Q: A phenylalanine juts from a loop of the target, the fibronectin type-III domain of human cytokine receptor-like factor 2.

The target sequence is KPSSPKHVRFSWHQDAVTVTCSDLSYGDLLYEVQYRSPFDTEWQSKQENTCNVTIEGLDAEKCYSFWVRVKAMEDVYGPDTYPSDWSEVTCWQR

The starting minibinder is SKIDKKDFEKAKSIFEKALRLKKKGDEKSIKEIRELFKKEGIKAARKVLGKDFFDRNFKGKSDDEIVEILAFNPELFIAQLEFWYNKNQ

Predicted complex (target, then binder):
Amino acid sequence: KPSSPKHVRFSWHQDAVTVTCSDLSYGDLLYEVQYRSPFDTEWQSKQENTCNVTIEGLDAEKCYSFWVRVKAMEDVYGPDTYPSDWSEVTCWQR
Amino acid sequence: SKIDKKDFEKAKSIFEKALRLKKKGDEKSIKEIRELFKKEGIKAARKVLGKDFFDRNFKGKSDDEIVEILAFNPELFIAQLEFWYNKNQ
């Protein structure tokens, strides 16, 4: 079970956000960001193999919630891996 | 345009009540959230967020559908109300 992401940071670019965090020391991990506006009833998800995830097409007038977790790649670590706990949920303003 | 502080506080208090009821989570509390939003919450939120922003995000939705969206995520709507209020001072 990977540790929860540390030092989660957000960098805003017009209608996009880049989410970064401290990479863990071992490889073959996925960093999943989920995000949702107040008008959404489902979380949207995007993941990358480094803790550098850019989400495009956001509405600058909305306050989005984000949280991040780390997952071990199943094809490397097997199907019985567990993801980290999610980071704190935050609503970010620009 | 500036948002009236009393309008903001009224809308926020409605969503805070909804959040407390959502945390209880029983069927009676969920029904109460729906009635609260139907009778008061939609109007209060629309007044604070503004008709243009509110209506474009709920275009084509019935009042019942809007109530479900508001009830699903009252904590995010509190944050949205605070963001909007602070932005429009």

How do they meet?

A: That residue, target Phe39, is surrounded by binder Phe53, Asn57, Phe58, Ile69 and Phe77, while binder helix 5 runs past target Pro38, Glu61 and Cys63. Every structure and outcome here is computed, with a predicted interface rather than an experiment deciding each verdict.

Q: The starting binder is our reference until a step improves on it. What does Phe83Glu do?

A: Phe83, in helix 5, rests against target Glu61, Cys63 and Gln93. The mutation is predicted to be tolerated, leaving the reference unchanged. Glutamate keeps only Gln93, but binder Lys87 now reaches target Gln93 and the Arg94 backbone, which may compensate.

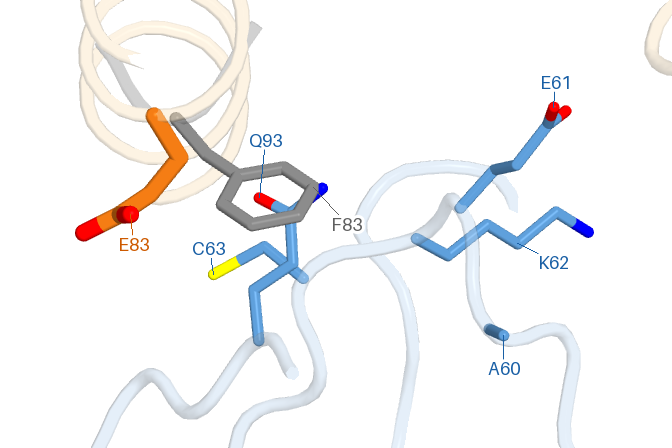
Phe83Glu beside target Glu61, Cys63 and Gln93, with the old side chain gray, the new one orange and target residues blue. Throughout, dashed lines are the polar contacts of just the one model drawn; the discussion ignores those that don't recur across predictions.

Q: And Phe83His, replacing the same ring?

A: The predicted effect is neutral, so phenylalanine stays. Histidine touches target Cys63 and hydrogen-bonds to Gln93, suggesting that polar contacts can stand in for some packing here.

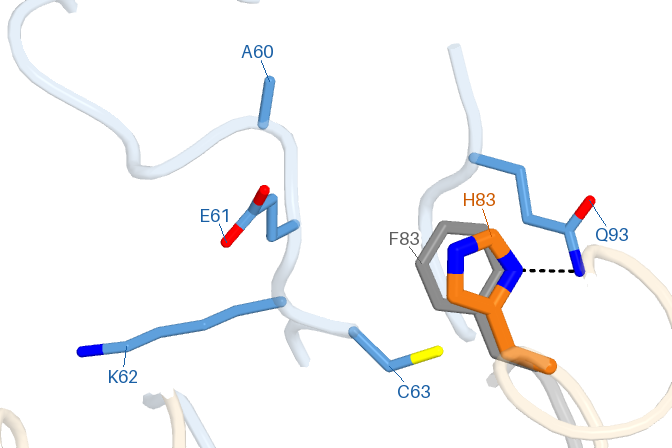
Phe83His beside target Glu61, Cys63 and Gln93.

Q: What about Leu49Tyr in helix 2?

A: Leu49 only grazes target Phe39. Neither gain nor loss is predicted, and the mutation is set aside. Tyrosine also just brushes Phe39, so its extra bulk apparently goes unused.

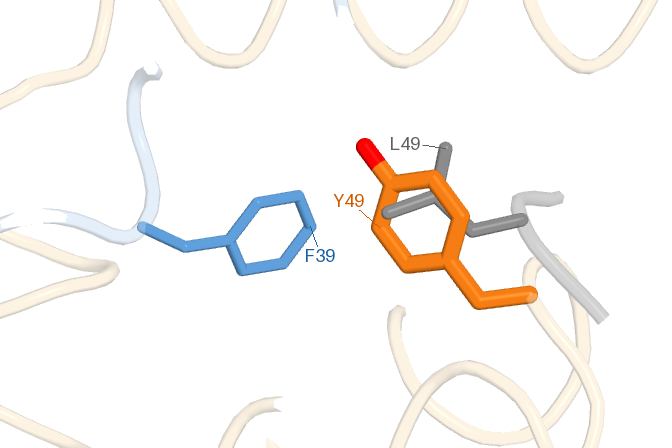
Leu49Tyr near target Phe39.

Q: How does Asn57Tyr fare in helix 3?

A: Asn57 lies against target Phe39 and hydrogen-bonds to Lys62. This step is a large predicted loss and is dropped. No reliable binding arrangement emerges, so new contacts cannot be read. The ring may be too big for the space, or unable to reproduce the hydrogen bond.

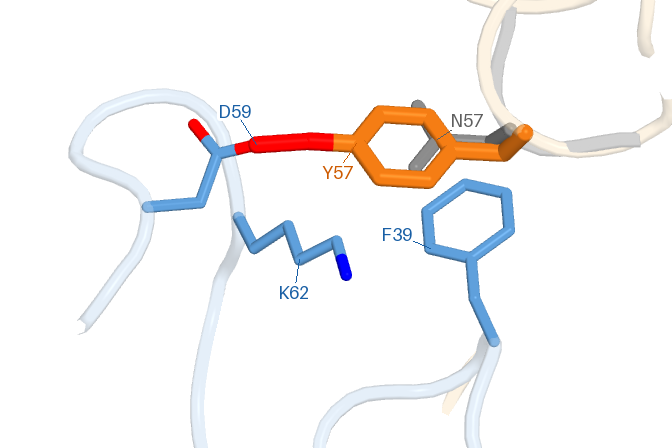
Asn57Tyr with target Phe39, Asp59 and Lys62.

Q: Suppose Asn57Trp comes together with Gln80Val?

A: Besides that same asparagine, this replaces helix 5's Gln80, which touches target Pro38 and Lys62 and hydrogen-bonds to the backbone of Glu61 and Cys63. The pair is predicted to be severely damaging, and the reference stands. The binder's placement is again uncertain. Valine's side chain cannot form hydrogen bonds and tryptophan may crowd its neighbours, but their shares of the loss cannot be separated.

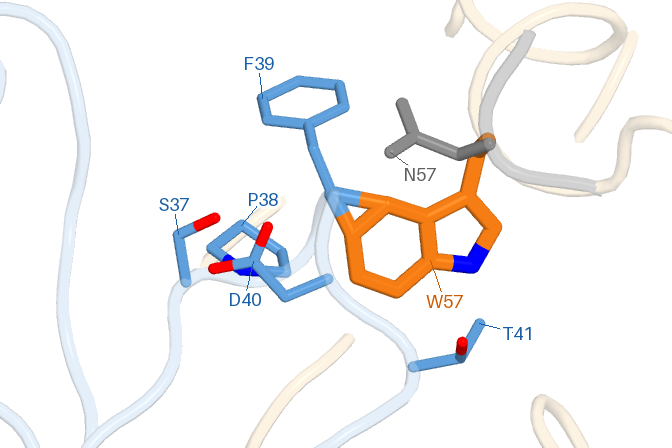
Asn57Trp near target Pro38, Phe39 and Asp40, with the old binder laid onto the new pose.

Q: What happens in helix 4 with Ile69Tyr and Phe72Gln?

A: Ile69 contacts target Phe39, while Phe72 leans on target Arg36 and Thr41. The prediction hardly moves, so neither is kept. Tyr69 meets Thr41 instead of Phe39, and Gln72 finds no lasting partner. New contacts elsewhere, including binder Leu76 against target Arg36, may offset this.

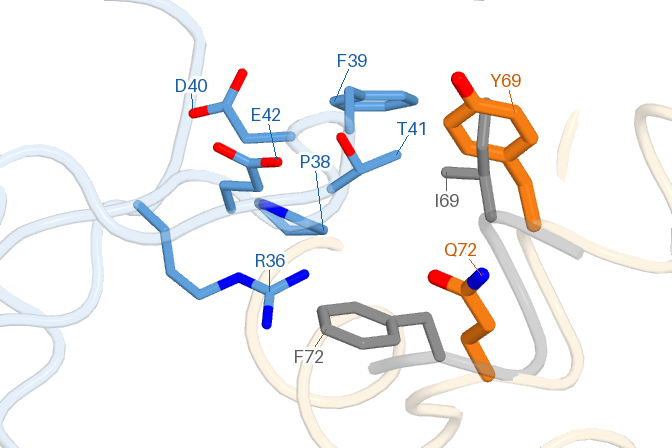
Ile69Tyr and Phe72Gln with target Arg36, Phe39 and Thr41.

Q: What comes of Trp84Met in helix 5?

A: Trp84 sits against target Glu61. The mutation brings a predicted gain and enters the reference. Methionine scarcely reaches Glu61, which now forms a salt bridge with binder Lys87. Removing the bulky ring plausibly lets the acid find a more suitable, charged partner.

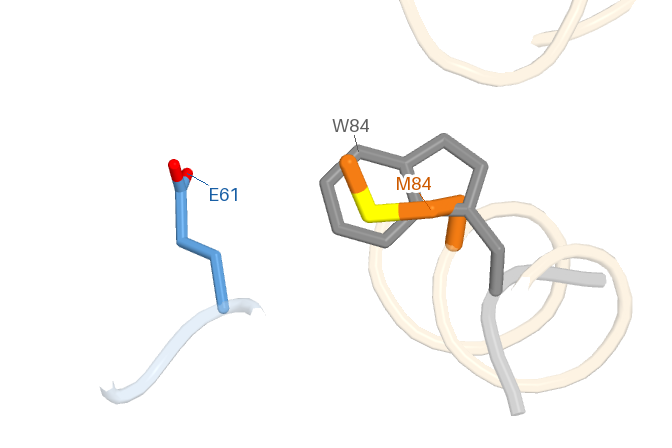
Trp84Met beside target Glu61.

Q: And Lys17Glu with Phe83Asn?

A: Lys17, in helix 1, has no stable target contact; Phe83 still meets target Glu61, Cys63 and Gln93. Together they are predicted to be tolerated, without displacing the reference. Glu17 stays unengaged, Asn83 retains only Cys63, and binder Lys87 loses its salt bridge. Position 83 again seems undemanding, and that bridge looks dispensable.

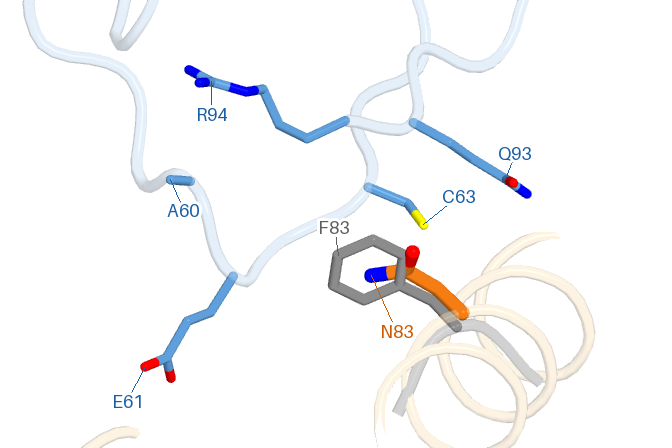
Phe83Asn with target Glu61, Cys63 and Gln93.

Q: What does Ile69Tyr do alone?

A: Ile69 touches target Phe39 in the reference. The predicted effect is negligible, and isoleucine remains. Tyrosine spans target Phe39 and Thr41, but binder Lys87 leaves target Glu61 and approaches the similarly positive Arg94, perhaps cancelling any benefit.

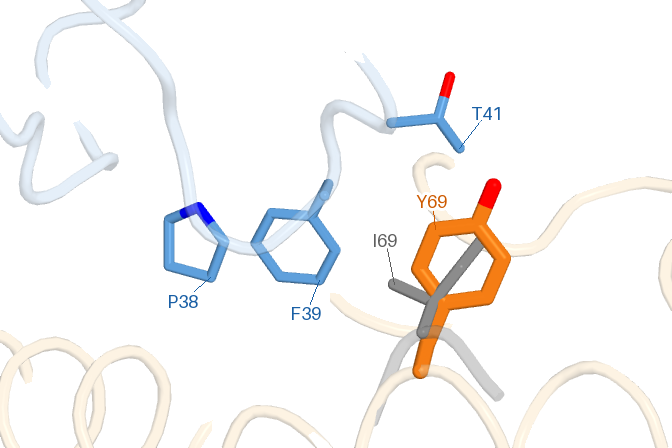
Ile69Tyr with target Pro38, Phe39 and Thr41.

Q: How about Phe72Ile?

A: In the current reference, Phe72 no longer holds a consistent target contact. Isoleucine is predicted to be advantageous and is carried forward. It settles against target Arg36 and Thr41, while binder Asn73 gains a hydrogen bond to target Ser65 and binder Leu49 closes on target Phe39. A compact, branched side chain may seat this edge better than a ring.

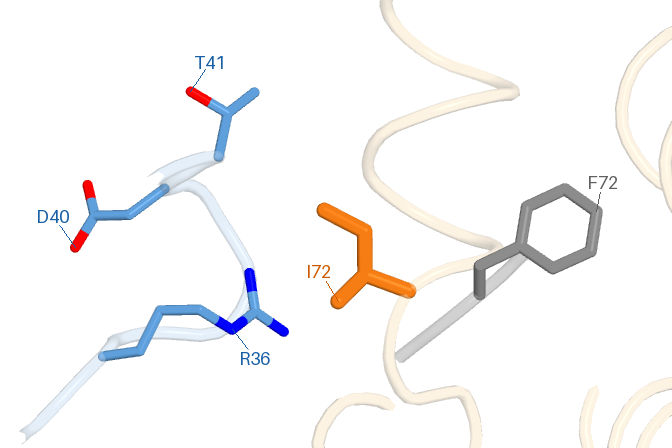
Phe72Ile near target Arg36, Asp40 and Thr41, with the old binder laid onto the new pose.

Q: What follows from Phe77Thr in helix 5?

A: Phe77 covers target Pro38 and Phe39. The predicted effect is negative, so the ring stays. Threonine makes only glancing contact with either, and binder Ile72 loses target Arg36. A small polar side chain probably leaves this hydrophobic patch underfilled.

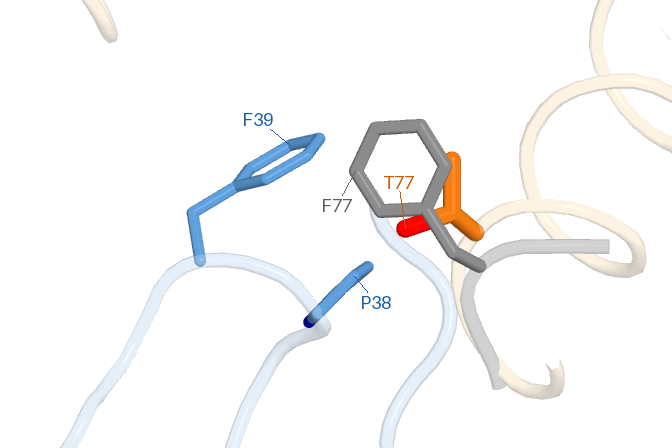
Phe77Thr beside target Pro38 and Phe39.

Q: And next door, Leu76Asn?

A: Leu76 nestles among target Arg36, Ser37, Pro38, Cys63, Tyr64 and Cys91. This is probably a predicted loss, and it is not adopted. Asparagine keeps Pro38 and hydrogen-bonds to target Ser65, but binder Asn73 loses its own bond there. Broad packing seems to be traded for a bond that merely changes hands.

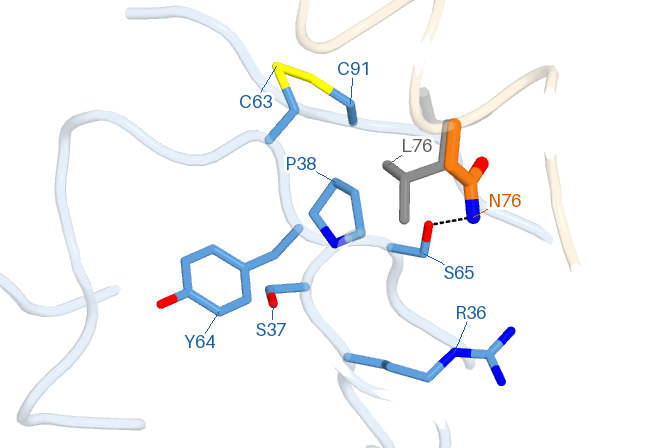
Leu76Asn among target Arg36, Pro38, Cys63 and Ser65.

Q: What is predicted for Gln80Trp?

A: Gln80 now touches target Pro38, Phe39 and Lys62, still bonding to the backbone of Glu61 and Cys63. A large predicted loss leaves the reference as it is. The binder cannot be placed with confidence. Tryptophan likely neither fits nor replaces the amide, which can both donate and accept hydrogen bonds.

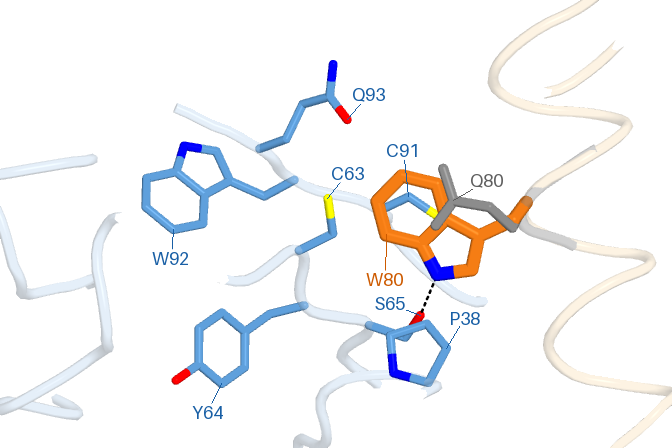
Gln80Trp near target Pro38, Cys63 and Cys91, with the old binder laid onto the new pose.

Q: What about Asn73Glu with Ala79Met?

A: Asn73, in the loop before helix 5, hydrogen-bonds to target Ser65; Ala79, within that helix, skims target Cys63 and Gln93. The predicted effect is slightly positive, and both join the reference. Glu73 keeps the Ser65 bond and adds a salt bridge to target Arg36, while Met79 reaches target Cys91. Charge pairing, added nonpolar contact or both could be responsible.

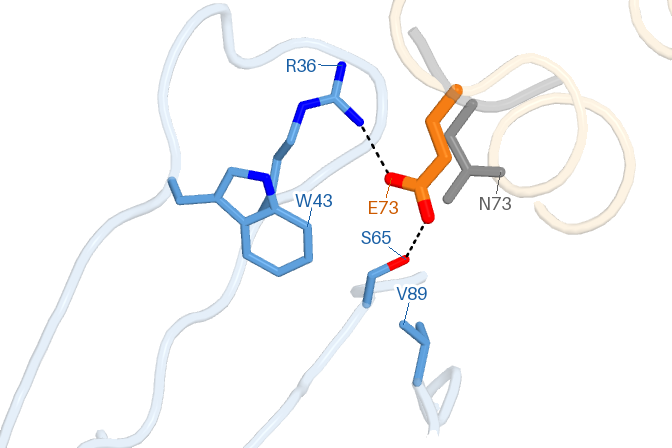
Asn73Glu with target Arg36, Trp43, Ser65 and Val89.

Q: Which design comes out best overall?

A: The one carrying Phe72Ile, Asn73Glu, Ala79Met and Trp84Met. It shows a large predicted gain over the start, with moderate confidence in its modelled interface.

Its sequence is SKIDKKDFEKAKSIFEKALRLKKKGDEKSIKEIRELFKKEGIKAARKVLGKDFFDRNFKGKSDDEIVEILAIEPELFIMQLEFMYNKNQ

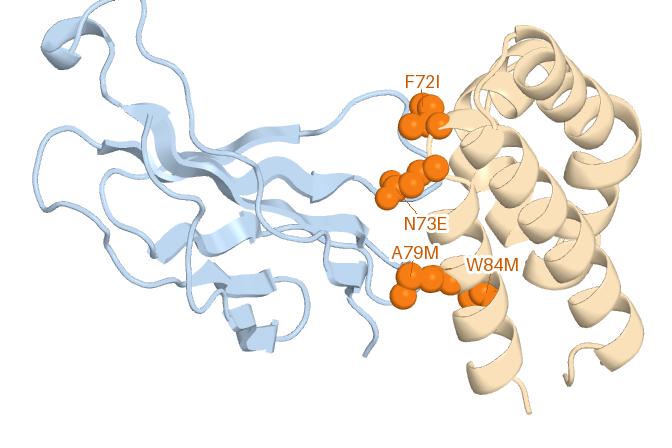
The whole final complex, with the target pale blue, the binder pale orange and side chains that differ from the start as orange spheres.

Q: So what does this target want from a binder?

A: The predictions favor a hydrophobic cradle for target Pro38 and Phe39, including a large nonpolar residue like binder Phe77 and probably Leu76. They also favor the binder's amides: Asn57 bonding to target Lys62, and Gln80 bonding to the target backbone. Around that core, they prefer isoleucine at binder position 72 and methionine at 84 over the original aromatics and, slightly, the combination of Glu73 facing target Arg36 with Met79 against target Cys91. Binder positions 49, 69 and 83 accept the replacements tried. The predictions argue against bulky rings at 57 or 80, and against small polar residues at 77 and, less certainly, 76.